The target is a nuclear transport factor 2 family protein from Nocardioides.

Target sequence: MSQIPVSQNPKDVVDELLAAVHADDQPRIEQVFHPELAIHEPENLPYPGTYRGVAGFHAIKAKIGELAELGIEDWDAVQAGDRVLVTMTGVFTSKRSGRTVRMPMVELYSVRDGRISEIDVFYKDTAKMSVLLAELS

Starting minibinder sequence: SAAEEARRLRARLSPRGRAFFDLFLRSFREARAYRRERGDDSDEDDDLAAYLAEFLRNYGDLDGVMLRRRR

Modelled complex:
Amino acid sequence: MSQIPVSQNPKDVVDELLAAVHADDQPRIEQVFHPELAIHEPENLPYPGTYRGVAGFHAIKAKIGELAELGIEDWDAVQAGDRVLVTMTGVFTSKRSGRTVRMPMVELYSVRDGRISEIDVFYKDTAKMSVLLAELS
Amino acid sequence: SAAEEARRLRARLSPRGRAFFDLFLRSFREARAYRRERGDDSDEDDDLAAYLAEFLRNYGDLDGVMLRRRR
Repeated sequence: MSQIPVSQNPKDVVDELLAAVHADDQPRIEQVFHPELAIHEPENLPYPGTYRGVAGFHAIKAKIGELAELGIEDWDAVQAGDRVLVTMTGVFTSKRSGRTVRMPMVELYSVRDGRISEIDVFYKDTAKMSVLLAELS
Repeated sequence: SAAEEARRLRARLSPRGRAFFDLFLRSFREARAYRRERGDDSDEDDDLAAYLAEFLRNYGDLDGVMLRRRR
């Protein structure tokens, strides 16, 4: 029995994840992830490739956290068929240089068995991100 | 075996590294249990070996994950 209602509307599942992340509520976060969750990050950033499960989610946060402080602005989610399109502005402040970049981002969410099973992550400009994350102060 | 490799690897991790490793292993077991309930008959040792490689790729270079080897 799920402590979070199993929804037939994928957007509701994605909205719950974002609420749980905002609250830093690990049990709620873990409840919305499918056991086979796959998160796909751009290949030309310092955290490329596919990250799996709850561990993958935390690995991405840890890798980004070593390089930058991350804020999220202008978050919006729209259901597109059986997927959910999330748009946002990632606000990355480099820990090495102190410089801030505001990065338009898109994430495509898939939901399976009432849980998030795939997140495909797109940055508008990965070259700018690579420069920000590699530069020294 | 991959299980033996997992135990050896864990012993070489810092407390922070072990926390990530234990979470990773739980995620692996949950994913495998889900697939087996759906008829997947993949070899557990091969699956674990692939997951250990993924752990090292994702976490091996994170600051403070590995124990310091030299004194």

All structures and binding outcomes here are predictions from computer models, not measurements.

True or false: R26M is predicted to cost the binder some of its binding to the target?

Result: True, predicted binding is lost. R26, in the binder's second helix, forms a salt bridge with target E30. Methionine has no charge to offer, which may explain why the variant finds no reliable binding position. R26 stays.

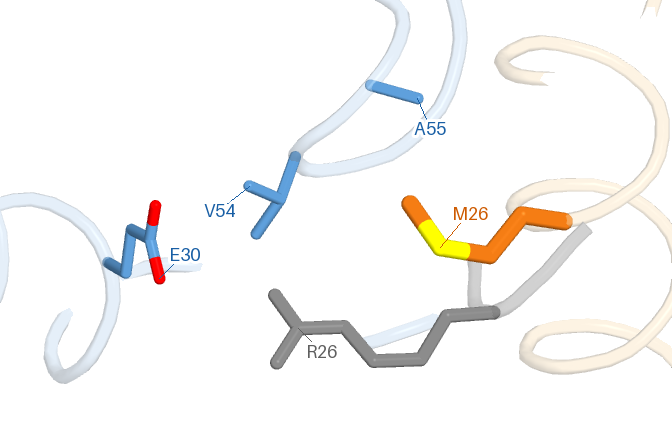
R26M beside target E30, V54 and A55, with the old side chain gray, the new one orange and target residues blue. Here and below, any dashes link polar atoms that lie close in one sampled model; the text follows the consensus of the predictions, so the two can differ.

True or false: the A31R/Y59F variant is expected to bind less tightly than the parent sequence, the best design so far?

Result: False; it is predicted to bind more tightly. In the second helix, A31 only grazes target P35 and E36, whereas the longer arginine packs against both, despite nearing the positive target R52. In the third helix, F59 keeps tyrosine's packing on target A59 but loses the packing and backbone hydrogen bond at target A55. Binder E54 also loses its salt bridge to target R52. Neither swap can take sole credit, and both carry forward.

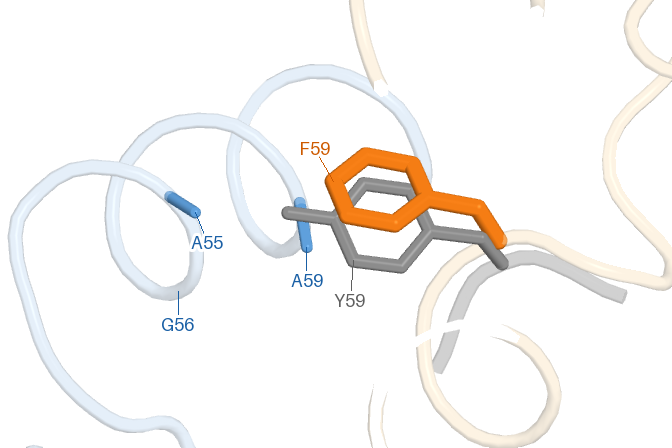
Y59F with target A55, G56 and A59.

Does the F24L/D63G variant lose predicted affinity for the target?

Result: Yes, a great deal. Binder F24, in the second helix, rests on target A55, while binder D63, in the loop after the third helix, packs against target E66 and makes a backbone hydrogen bond to it. The variant has no dependable docking arrangement. A smaller hydrophobic side chain, a floppier loop or both could be responsible, and both swaps are dropped.

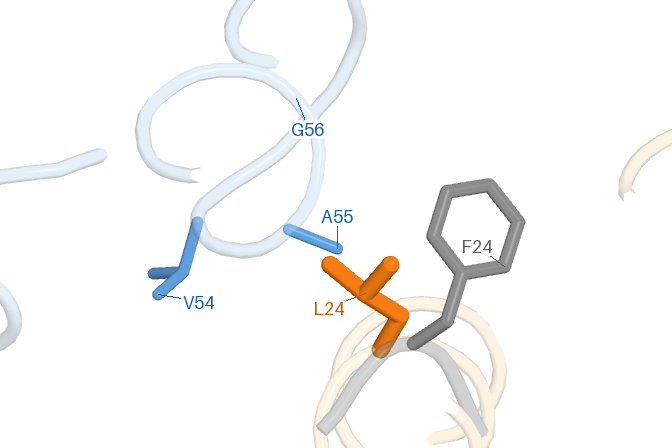
F24L overlaid on the parent's pose, with target V54, A55 and G56.

Is the E54R variant modelled as a stronger or weaker binder than the parent sequence?

Result: Much weaker. Binder E54, in the third helix, now only brushes target R52. Arginine would put a positive charge near another, and the model cannot place this variant with confidence. Repulsion is one possibility, but so is the loss of something glutamate provides. E54 stays.

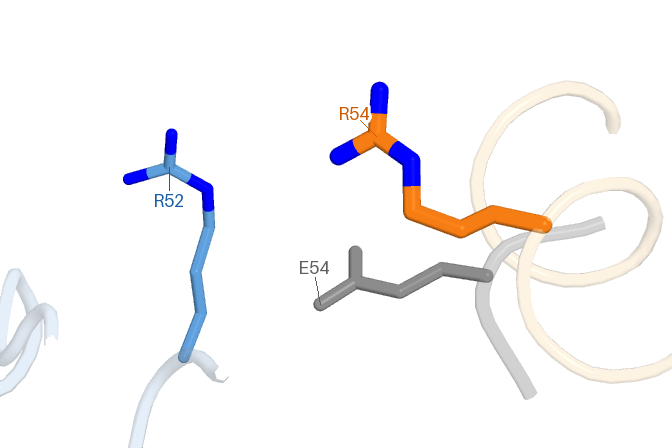
E54R overlaid on the parent's pose, near target R52.

On the predictions, should E54S go into the affinity-maturation round?

Result: No; it seems to undermine predicted binding severely. Neutral serine also leaves the binder without a convincing placement, so repulsion cannot explain both swaps. Glutamate may supply a useful attraction to target R52 or support the binder's own helix; its faint contact does not settle which. It is kept.

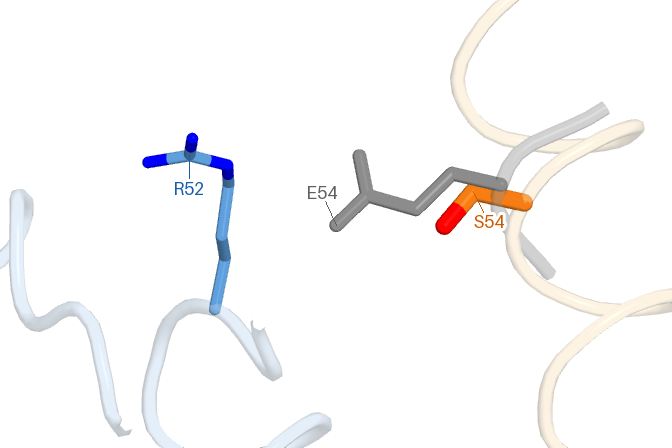
E54S near target R52.

What's the predicted binding verdict on R35Q?

Result: Favorable: stronger modelled binding. Binder R35, in the second helix, packs on target E36 and forms a salt bridge with it. Glutamine makes a hydrogen bond there instead. With binder R31 already against E36, a shorter, neutral partner may fit better than another arginine. Q35 joins the parent sequence.

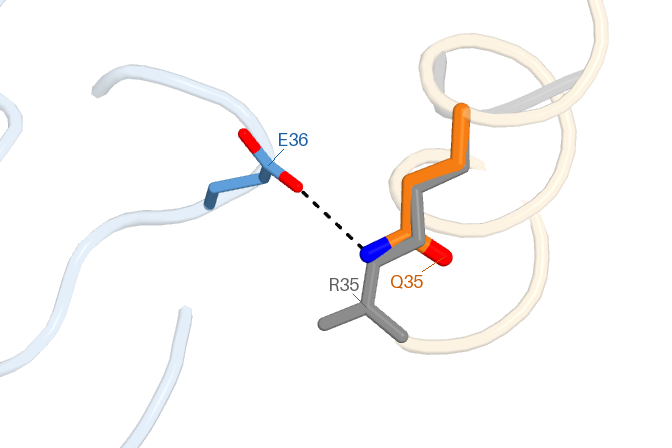
R35Q with target E36.

True or false: R31M/Y34E would cost the binder some of its predicted binding?

Result: True, and the predicted loss is large. Both positions lie in the second helix. Binder R31 packs on target P35 and E36, while Y34 packs on target H34, P35 and E36 and hydrogen bonds to H34 and D113. No trustworthy complex emerges after the swaps. Losing the ring and placing glutamate near the acidic E36 and D113 is a plausible cause, though R31M may contribute. Neither is kept.

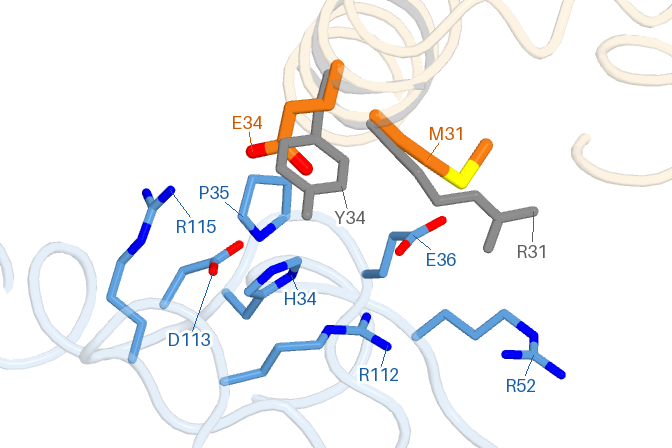
R31M/Y34E overlaid on the parent's pose, with target residues including H34, P35, E36 and D113.

True or false: the D61S variant is predicted to bind less tightly than the parent sequence?

Result: True, it binds less tightly in the model. Binder D61, in the loop, lightly touches target K63 and E66, and serine makes no lasting contact. Aspartate forms a salt bridge with K63 in the starting design, so some attraction may persist. D61 stays.

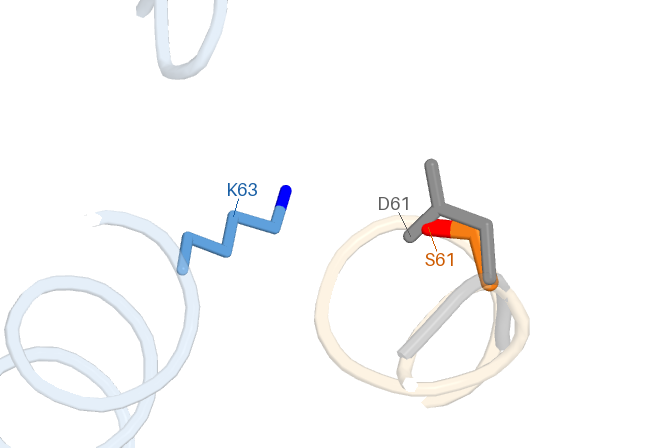
D61S near target K63.

Does the Q35R/N58Q variant lose computed affinity?

Result: Yes, predicted affinity is lost. R35 restores the salt bridge to target E36. In the third helix, Q58 keeps asparagine's packing on target Y51 and backbone hydrogen bond to target K63, but loses touch with target A59. Binder E30 gains packing on target P35 and a salt bridge to target R115, to no net benefit. Undoing the helpful R35Q probably contributes, leaving the effect of N58Q uncertain. Both are dropped.

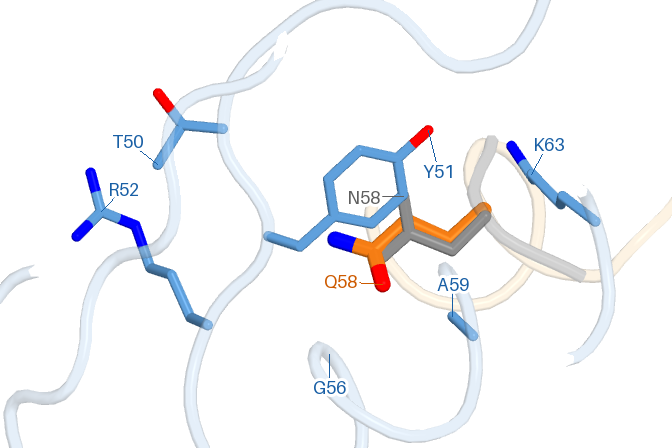
N58Q with target residues including Y51, A59 and K63.

Is the R16K/L62M variant expected to be a stronger or weaker binder than the parent sequence?

Result: Weaker, by prediction. Binder R16, in the second helix, skims target A62 and E66, while lysine holds no steady contact. In the loop, M62 packs on target A62, K63 and E66 just as leucine does. Shorter reach at 16 or greater flexibility at 62 might matter, but these small contact changes give no clear explanation. Neither swap is adopted.

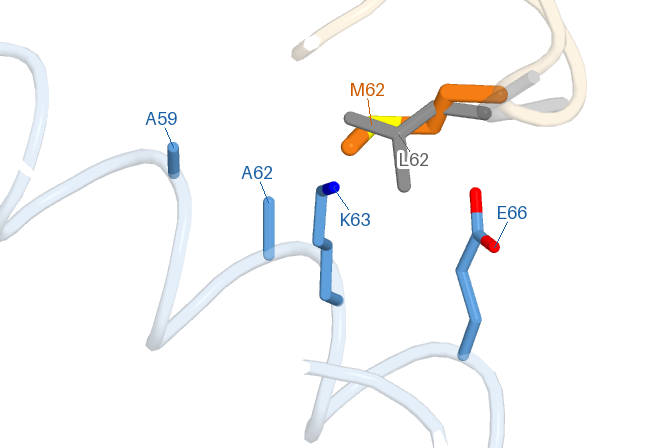
L62M with target A59, A62, K63 and E66.

Going by the model, should L23G go into the affinity-maturation round?

Result: No; it appears to undermine predicted binding badly. Binder L23, in the second helix, packs on target A55 and H58, and the glycine variant has no credible bound position. Glycine removes the hydrophobic side chain and tends to loosen helices, so either packing or folding could suffer. L23 stays.

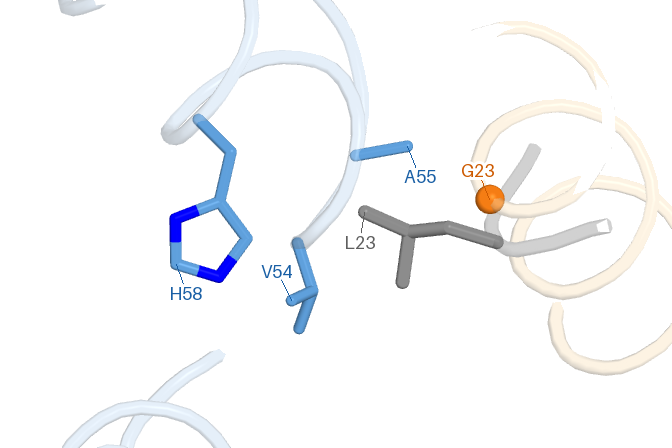
L23G with target V54, A55 and H58.

What's the computed binding verdict on S27P?

Result: Favorable: predicted binding is stronger. Binder S27, in the second helix, makes only glancing contact with target R52 through A55, and proline makes no consistent contact. The changes lie nearby: binder F24 gains packing on target V54 and H58, Q35 packs on target E36, and R31 no longer crowds target R52, although L23 loses its packing. Proline often bends a helix and may reseat this one favorably. P27 carries forward.

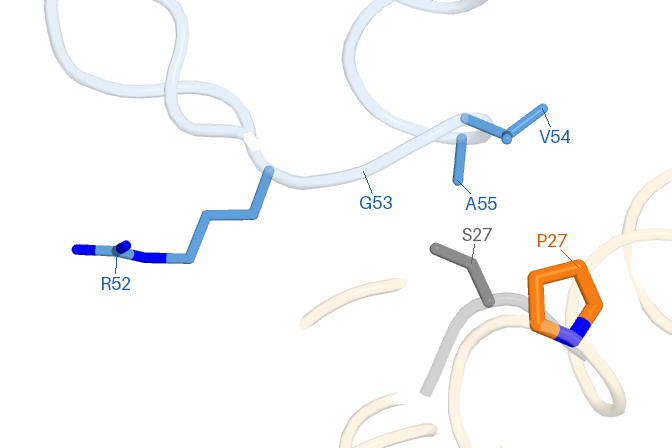
S27P with target R52, G53, V54 and A55.

True or false: R57P is expected to cost the binder some of its binding?

Result: True, much of the predicted binding is lost. Binder R57, in the third helix, makes a backbone hydrogen bond with target K63, and the variant cannot be docked with any certainty. Proline may distort the backbone that presents this bond. R57 is retained.

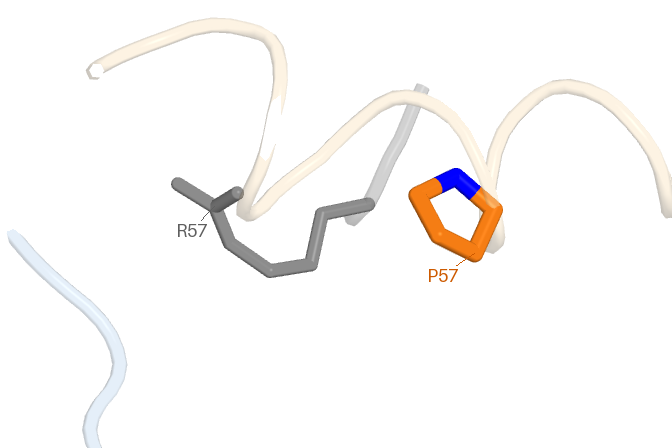
R57P overlaid on the parent's pose, with no target residue close enough to be drawn.

True or false: the L62A/D63Q variant is modelled to bind less tightly than the parent sequence?

Result: True, far less tightly in the prediction. In the binder's loop, L62 lies against target A62, K63 and E66, and D63 makes its backbone hydrogen bond to E66. Glutamine would remove the like-charge pairing with E66, yet no reliable complex results. Alanine may be too small to fill leucine's place, but this variant and F24L/D63G both also remove D63, so its loss could matter. Both swaps are dropped.

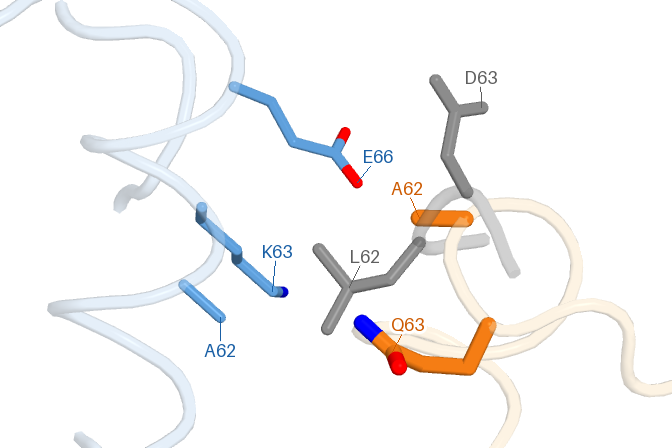
L62A/D63Q overlaid on the parent's pose, with target A62, K63 and E66.

Does the F20Y/M66F variant lose affinity in the model?

Result: No, it gains predicted affinity. Binder F20, in the second helix, has no stable contact, and tyrosine just reaches target A62. Loop position 66 makes no regular contact as either methionine or phenylalanine. Binder P27 now packs on target V54, while binder E30 approaches the like-charged target E30. The contacts do little to explain the gain, which may be indirect. Both swaps are kept.

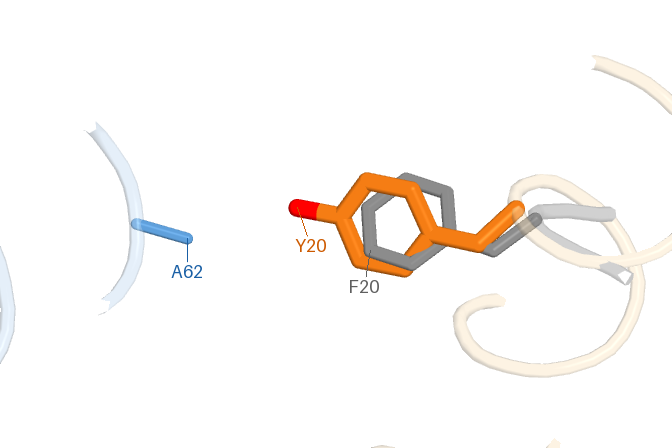
F20Y near target A62.

Is the P27D variant predicted to be a stronger or weaker binder than the parent sequence?

Result: Far weaker in the model. Binder P27 packs on target V54. Aspartate packs on target G53, V54 and A55 and hydrogen bonds to the V54 and A55 backbone, and binder R38 gains a salt bridge to target D113. However, binder F24 loses its packing on target V54 and H58, and R31 again crowds target R52, reversing changes seen with S27P. Proline's shaping of the helix seems to outweigh the added bonds, and burying a charge may cost more still. P27 stays.

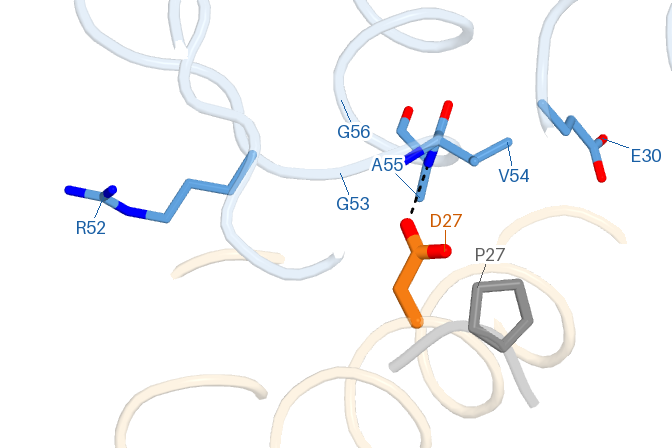
P27D with target residues including G53, V54 and A55.

The best design carries F20Y/S27P/A31R/R35Q/Y59F/M66F. It is predicted to bind far better than the start, with a confidently modelled interface.

Final sequence: SAAEEARRLRARLSPRGRAYFDLFLRPFRERRAYQRERGDDSDEDDDLAAYLAEFLRNFGDLDGVFLRRRR

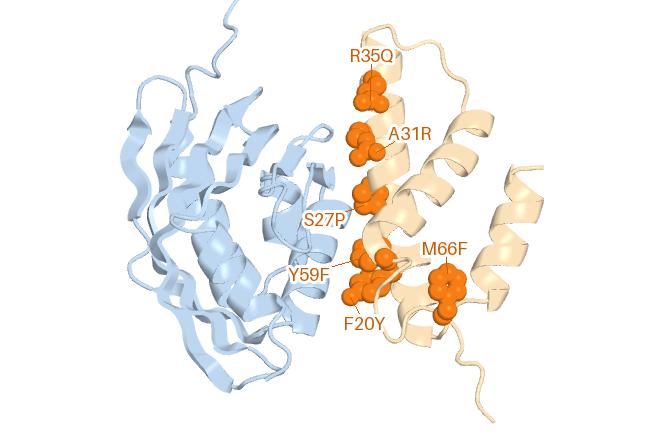
The final complex, with the target pale blue, the binder pale orange and side chains that differ from the start as orange spheres.

The predictions favor nonpolar cover for the target helix bearing V54, A55, H58 and A59, supplied by binder F24, P27 and F59, with N58 alongside. Around target H34, P35, E36 and D113, they favor a hydrogen-bonding aromatic ring at binder 34, a long side chain such as arginine at 31, and neutral glutamine at 35. At target A62, K63 and E66, the preferred arrangement has leucine at binder 62 and backbone hydrogen bonds from R57 and D63. Of these side chains, only P27, Q35 and R57 are tested by single swaps.

The models also favor keeping binder L23, R26, E54 and D61, although none holds a firm contact in the final complex. They disfavor glycine at 23, aspartate at 27, proline at 57 and loss of the negative charge at 54 or 61. Extra salt bridges and hydrogen bonds do not by themselves improve predicted binding to this target, particularly when they come at the expense of packing on its helix.